Student: A loop tyrosine stands out at this site, beside strands bearing arginines and small side chains. The target is a lipocalin-like domain-containing protein from Mucilaginibacter.

Target sequence: MKTILKIILLPISLWTACTSNKTTGFTPGTYVNHAESTYSVADDTLKISADYQITRRTTYHRTNGQPKHLTKHFTGVWDENKQVLTLTQTGTVLLFRPAEKTLLLGNSIYRKIN

Starting nanobody: EVQLLESGGGLVQPGGSLRLSCAASGRTFSLEGMGWFRQAPGKGREFVATIEWRDGKTYYGDSVKGRFTISRDNSKNTAYLQMNSLRAEDTAVYYCAAADSDIFPPDKETFFAYWGQGTQVTVSS

Predicted structure:
Amino acid sequence: MKTILKIILLPISLWTACTSNKTTGFTPGTYVNHAESTYSVADDTLKISADYQITRRTTYHRTNGQPKHLTKHFTGVWDENKQVLTLTQTGTVLLFRPAEKTLLLGNSIYRKIN
Amino acid sequence: EVQLLESGGGLVQPGGSLRLSCAASGRTFSLEGMGWFRQAPGKGREFVATIEWRDGKTYYGDSVKGRFTISRDNSKNTAYLQMNSLRAEDTAVYYCAAADSDIFPPDKETFFAYWGQGTQVTVSS
Repeated sequence: MKTILKIILLPISLWTACTSNKTTGFTPGTYVNHAESTYSVADDTLKISADYQITRRTTYHRTNGQPKHLTKHFTGVWDENKQVLTLTQTGTVLLFRPAEKTLLLGNSIYRKIN
Repeated sequence: EVQLLESGGGLVQPGGSLRLSCAASGRTFSLEGMGWFRQAPGKGREFVATIEWRDGKTYYGDSVKGRFTISRDNSKNTAYLQMNSLRAEDTAVYYCAAADSDIFPPDKETFFAYWGQGTQVTVSS
């Protein structure tokens, strides 16, 4: 009985693995960070697509300065075992923590908002 | 892509001096700034100093202002951190960092795209 169920579940698990390509989608989404210091305030947004294209939008201003806006685009390579996305242009590593709904860029925590 | 090679760390007595160097190689034409961040055991990474590459403007963390001086040699693609009047609390791994964006917050580590492997500075009697 249990052995037959295990055998039957293997094909279903393979079929589920094909459909879970859509559900391995924690990494795609929008991630935000707000950081303040003596010199500046920065609001930073990482938008990550399902094909691991990244748009980084930053709004920052220096103390007594006007807001400035920057948009940059990157391509990422995903490592499922390490849960990291490496940006090909710079070698920057984004470490994903699905249980916490965050990613790390260096020591900075970006929280997933959608 | 840019690679950073750090040097100049070591052991020094309180009140002493050290000079750190960070040489950039690779696609250095995109270099907009270089700086240092440091991490003491059990602490987060702390901003030390940044220099803007094109105009030479400098920025310092409050704990090092007046004691540390950042400078650059554009012909060698190298930044230097002169550390004077060293104290025990300056003990840390010092990481060189580089920015490739023409707009970057000088004291926010996430806007520095390239990082060295770090060099140990130990201030001990």

How do they meet?

Tutor: That tyrosine is the target's Tyr39, touched by the binder's Phe47, Tyr59 and Asp107, numbering sequentially along each chain. The binder's CDR3 supplies most other contacts. All structures and binding changes here are computed, with none measured in a lab. Each mutant is made from, and compared with, the best design so far, called the template.

Student: What happens with binder Tyr59 to Phe in CDR2 and Phe111 to Trp in CDR3?

Tutor: Predicted binding is reduced. In the template, Tyr59 hydrogen-bonds to target Arg62, and Phe111 lies against target Ala42, Asp44, Arg56 and Thr58. The mutant cannot be placed reliably, so either the missing hydroxyl or the larger ring could be responsible.

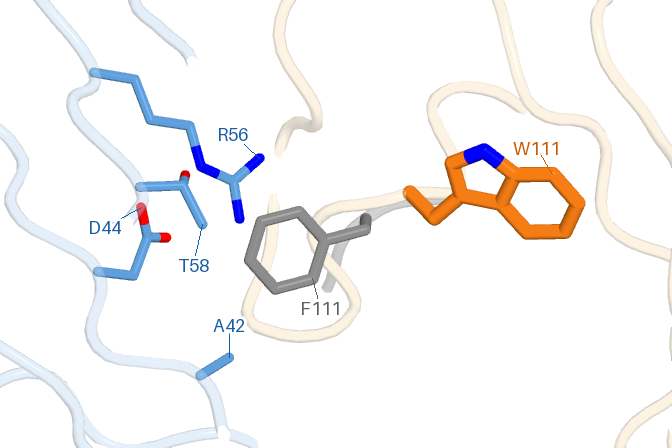
Phe111 to Trp is overlaid on the template's pose near target Ala42, Asp44, Arg56 and Thr58, with the old side chain gray, the new one orange and target residues blue. Each close-up shows one of several predicted models, with close polar atoms joined by dashes; a bond that most other predictions lack is treated as absent in the text.

Student: And Phe104 to Leu, in CDR3?

Tutor: Predicted binding is essentially unchanged, so the template stays. Phe104 only grazes target Tyr60 and Arg62, while Leu104 hydrogen-bonds to Tyr60 through its backbone. The ring seems dispensable.

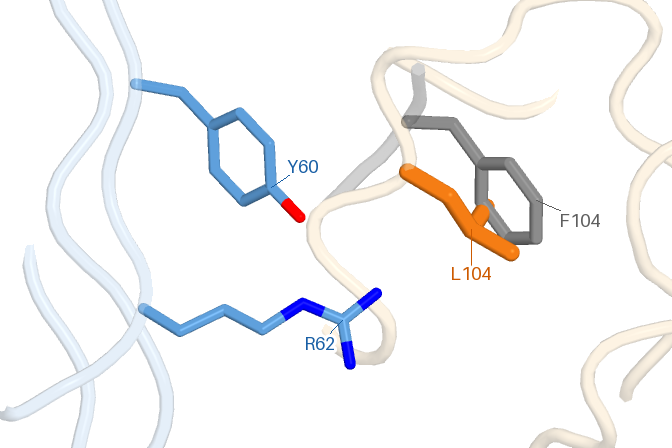
Phe104 to Leu is shown with target Tyr60 and Arg62.

Student: What about Ile103 to Gln with Pro105 to Asp?

Tutor: This mutant is expected to be a weaker binder. Both original CDR3 residues rest on target Tyr60, and Ile103 also touches target Lys68. Polar replacements may suit that aromatic surface poorly, but the new pose is too uncertain to tell.

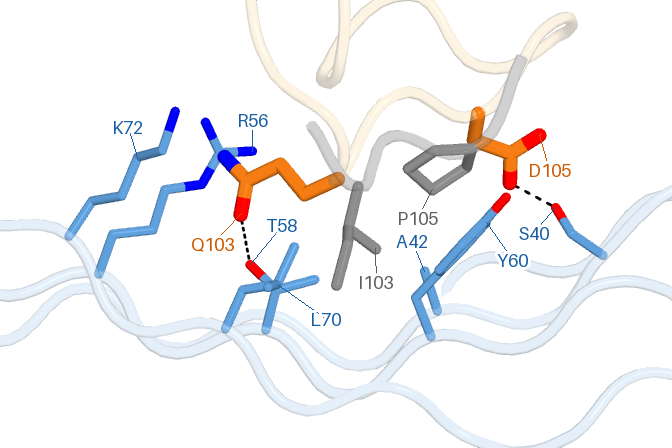
Ile103 to Gln and Pro105 to Asp appear near target Thr58, Tyr60 and Leu70.

Student: Asp107 to Val, together with Phe111 to Tyr?

Tutor: It scores far below the template and has no dependable pose. Valine cannot make Asp107's side-chain hydrogen bonds to target Ser37 and Ser40, and tyrosine adds a hydroxyl to a ring already lying against the target. Either could hurt.

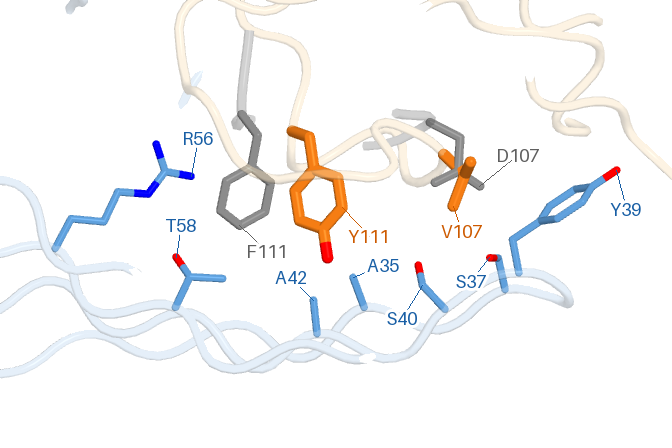
Asp107 to Val and Phe111 to Tyr appear with target Ser37, Tyr39, Ser40 and Arg56.

Student: How do Glu109 to Asn and Thr110 to Trp fare, in the same loop?

Tutor: The modelled interface deteriorates. Glu109 hydrogen-bonds to the backbone of target Asn107, and Thr110 to target Arg56. Tryptophan might be too bulky there, though the mutant's placement is unresolved.

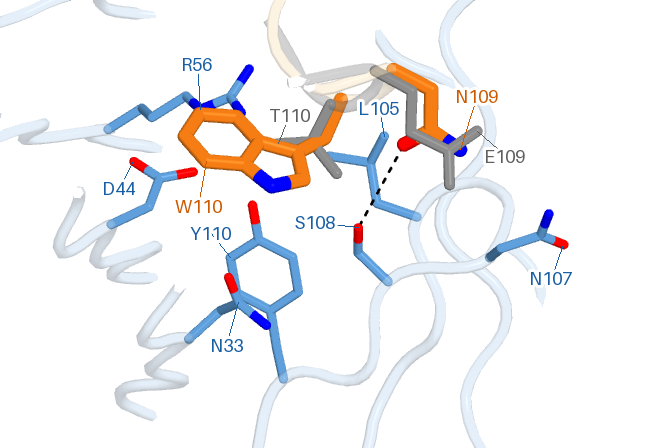
Glu109 to Asn and Thr110 to Trp are shown near target Arg56, Leu105 and Asn107.

Student: And Pro105 to Ile with Thr110 to Gln?

Tutor: Predicted binding is improved, and this becomes the template. Ile105 rests on target Tyr60 as proline does. Gln110 gives up threonine's side-chain bond to target Arg56, keeps the backbone one, and hydrogen-bonds to target Asn33 and Ser108. The longer amide's reach plausibly helps, but neither substitution is tested alone. Binder Asp100 loses its salt bridge to target Lys72.

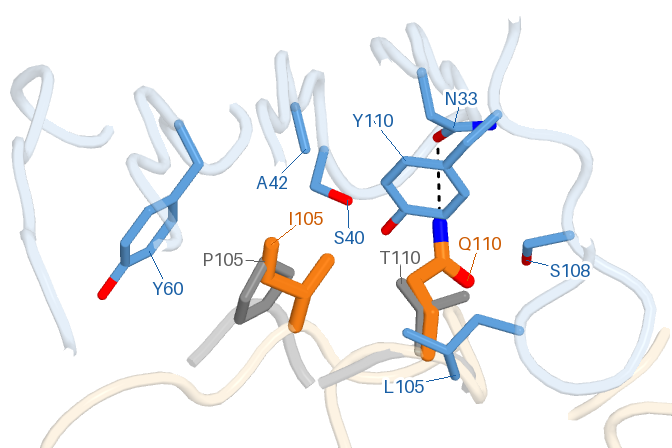
Pro105 to Ile and Thr110 to Gln appear with target Asn33, Tyr60 and Ser108.

Student: What of Asp102 to Glu with Phe111 to Tyr?

Tutor: It is inferior by the score. Asp102, in CDR3, forms a salt bridge with target Lys72 in this template, whereas Glu102 retains only the contact with target Leu70. Tyr111 has the same neighbors as phenylalanine. The lost charge pair is a possible cause, but so is the added hydroxyl.

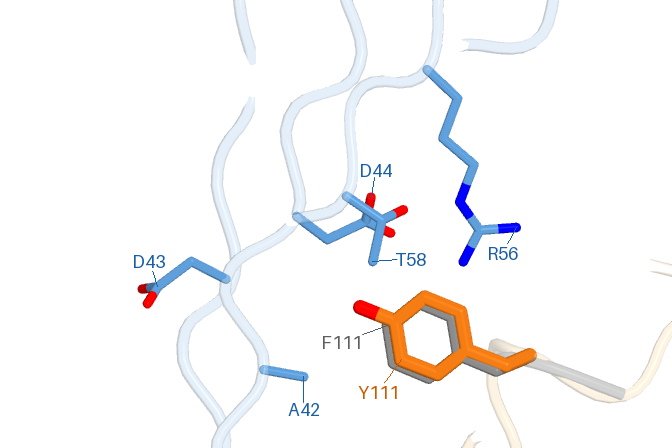
Phe111 to Tyr is shown with target Ala42, Asp44, Arg56 and Thr58.

Student: Lys108 to Arg, on its own?

Tutor: It scores level with the template, which is retained. Lys108 touches target Ala35 and Glu36 and hydrogen-bonds to target Ser37, while arginine keeps only Ala35. Those other contacts apparently add little.

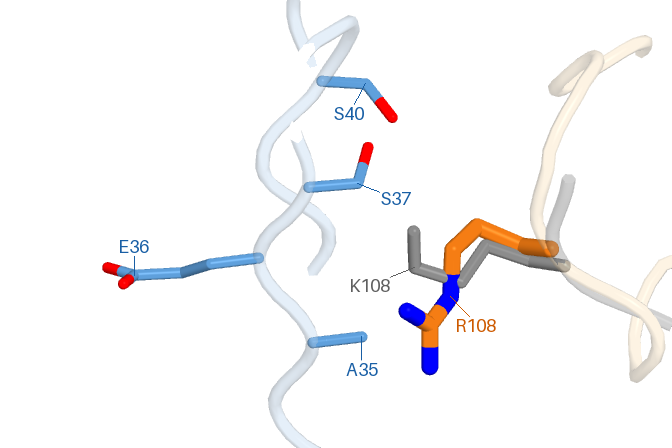
Lys108 to Arg appears beside target Ala35, Glu36 and Ser37.

Student: And Phe111 to Gln alone?

Tutor: Predicted binding is sharply reduced, and no trustworthy pose emerges. This single substitution shows that the position matters. A flat, nonpolar ring probably covers target Ala42, Thr58 and the stem of Arg56 in a way that a flexible amide cannot.

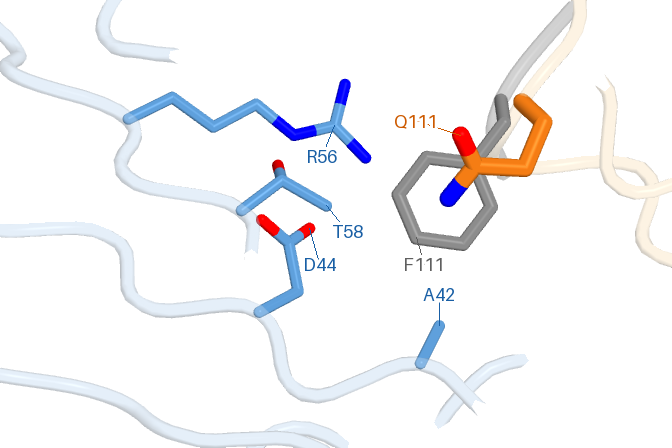
Phe111 to Gln is overlaid on the template's pose near target Ala42, Asp44, Arg56 and Thr58.

Student: What does Ile105 to Phe do?

Tutor: The modelled interface improves, giving a new template. Where isoleucine leans on target Tyr60, phenylalanine lies across target Ala35, Glu36, Ser40, Val41 and Ala42. That stretch is rich in small side chains, which likely leave room for a broad ring. Binder Lys108 loses its contacts with Ala35 and Ser37, evidently an affordable trade.

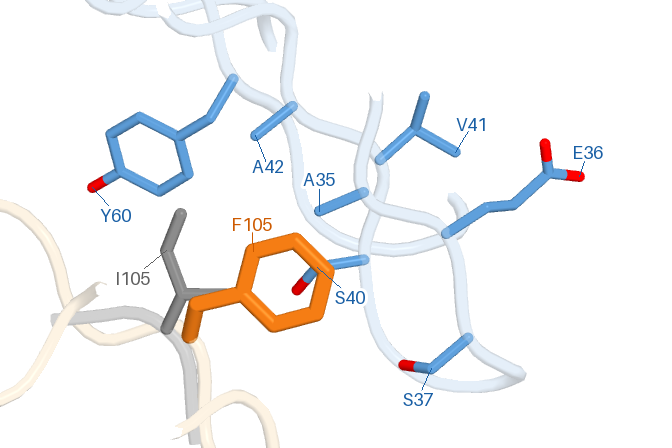
Ile105 to Phe is shown with target Ala35, Ser40, Val41, Ala42 and Tyr60.

Student: Ser101 to Asp with Gln110 to Glu?

Tutor: That is expected to be a much weaker binder. Ser101, in CDR3, hardly reaches the target, and Asp101 gains a salt bridge with target Arg56. Glu110, however, touches only target Asn107, losing glutamine's hydrogen bonds to Asn33, Ser108 and Arg56. A carboxylate cannot donate hydrogen bonds as an amide does, which may contribute, though Asp101 could also disturb the fit.

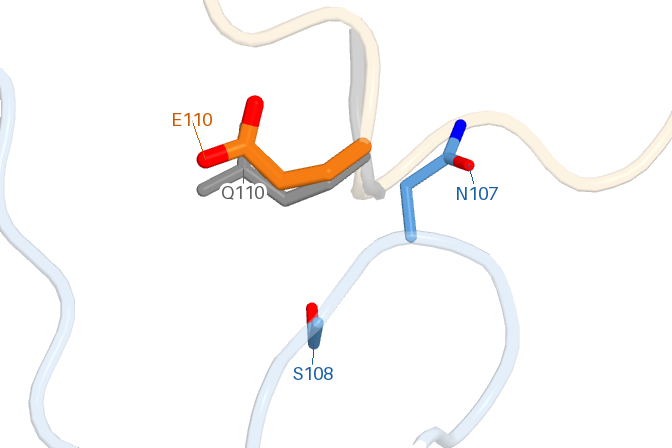
Gln110 to Glu appears near target Asn107 and Ser108, with the old binder overlaid on the new pose.

Student: How about Phe29 to Ser in CDR1 with Phe104 to Val?

Tutor: It scores far above the template, and both substitutions carry forward. Position 29 has no stable target contact either way. Unlike the loosely placed Phe104, Val104 settles against target Thr58 and Tyr60, and its backbone hydrogen-bonds to target Ser40. Binder Ile103 loses its packing, but Asp100 pairs with target Lys72, while Asp102 pairs with target Lys68 and hydrogen-bonds to Tyr60. Leucine at 104 makes no difference on an earlier template, so compact, branched valine may help reseat the loop. An indirect effect of Ser29 remains possible.

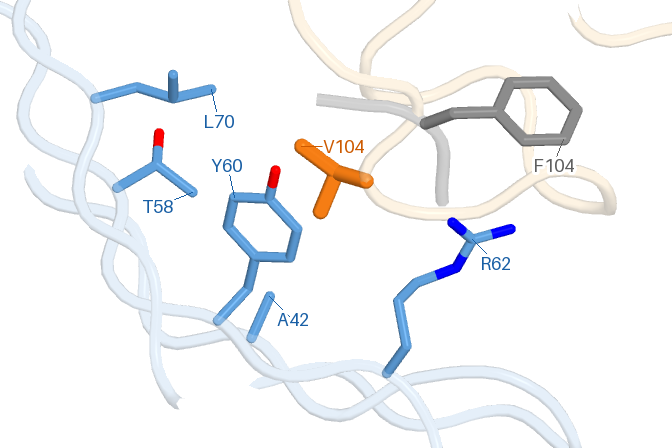
Phe104 to Val is shown with target Thr58, Tyr60 and Arg62.

Student: Tyr59 to Phe with Ile103 to Tyr?

Tutor: Predicted binding is reduced. Phe59 still touches target Tyr39 but has no hydroxyl for target Arg62. Tyr103, like isoleucine, merely brushes the target, and binder Asp102 loses its bonds to target Tyr60 and Lys68. Those polar losses may explain the drop, without showing which substitution matters more.

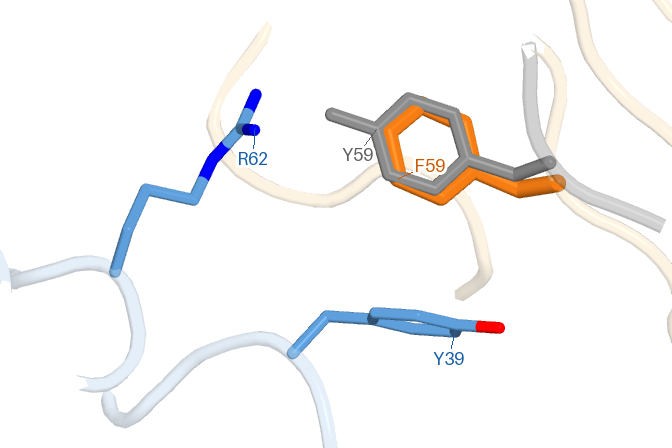
Tyr59 to Phe appears with target Tyr39 and Arg62.

Student: And Tyr59 to Ala with Asp102 to His?

Tutor: The modelled interface deteriorates greatly. Neither new residue holds a contact, so Tyr59's links to target Tyr39 and Arg62 go, along with Asp102's to target Tyr60 and Lys68. The pose shifts and binder Val104 loses its seat. Alanine lacks the reach and histidine the negative charge, so both may contribute.

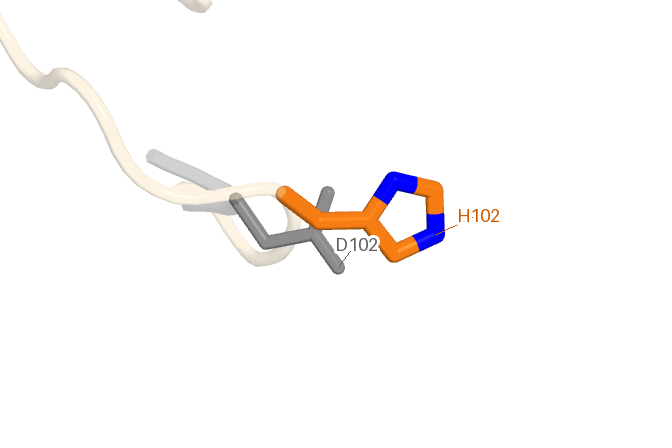
Asp102 to His is shown with the old binder overlaid on the new pose and no target residue near enough to draw.

Student: What about Pro106 to Leu with Phe111 to Trp?

Tutor: This mutant is far inferior by the score. Pro106 rests on target Tyr39, whereas Leu106 makes no lasting contact, and binder Asp107 leaves that ring too. Trp111 keeps phenylalanine's neighbors. Proline's rigidity may shape this part of CDR3, although tryptophan's bulk could also displace it.

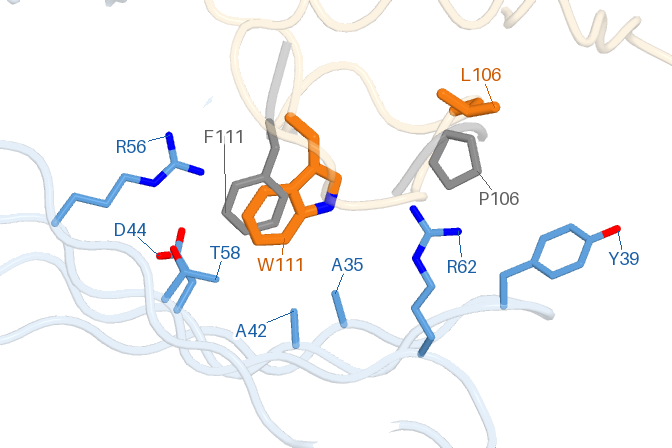
Pro106 to Leu and Phe111 to Trp appear with target Tyr39, Ala42, Arg56 and Thr58.

Student: Ser101 to His with Asp107 to Thr?

Tutor: Predicted binding is greatly reduced. His101 gains packing against target Leu70, but Thr107 loses aspartate's hydrogen bond to target Ser37 and its contact with Tyr39. Binder Tyr59 also loses its bond to target Arg62. Aspartate may anchor the loop, though it is never replaced alone.

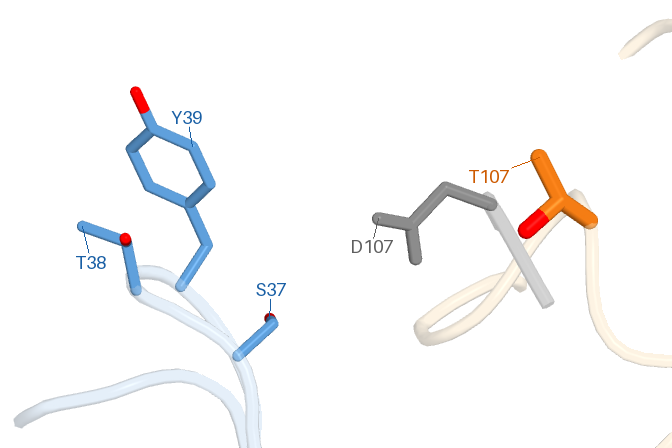
Asp107 to Thr is shown with target Ser37, Thr38 and Tyr39.

Student: Which design comes out best overall?

Tutor: The one carrying Phe29 to Ser, Phe104 to Val, Pro105 to Phe and Thr110 to Gln. It scores far above the start, and its interface is confidently modelled.

Final sequence: EVQLLESGGGLVQPGGSLRLSCAASGRTSSLEGMGWFRQAPGKGREFVATIEWRDGKTYYGDSVKGRFTISRDNSKNTAYLQMNSLRAEDTAVYYCAAADSDIVFPDKEQFFAYWGQGTQVTVSS

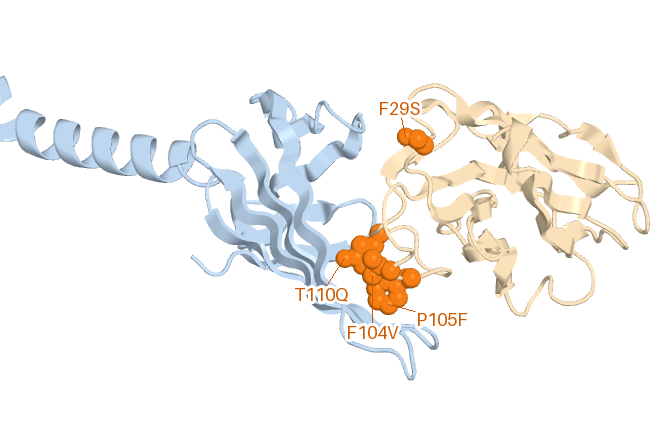
The whole final complex shows the target in pale blue, the binder in pale orange and the side chains that differ from the start as orange spheres.

Student: So what does this target want from a binder?

Tutor: The predictions favor aromatic rings over its small strand residues: binder Phe105 across target Ala35 to Ala42, and Phe111 against Ala42, Arg56 and Thr58. Single substitutions support both.

With evidence from paired substitutions only, they also favor compact Val104 against target Thr58 and Tyr60, and a neutral amide at 110 near target Asn33 and Ser108. Binder Tyr59, Pro106 and Asp107 surround target Tyr39, with Tyr59's hydroxyl reaching Arg62 and Asp107 bonding to Ser37. In the final model, binder Asp100 and Asp102 pair with target Lys72 and Lys68.

The predictions disfavor glutamine at 111 and, less certainly, larger rings there, glutamate or tryptophan at 110, and replacing Tyr59, Asp102, Pro106 or Asp107.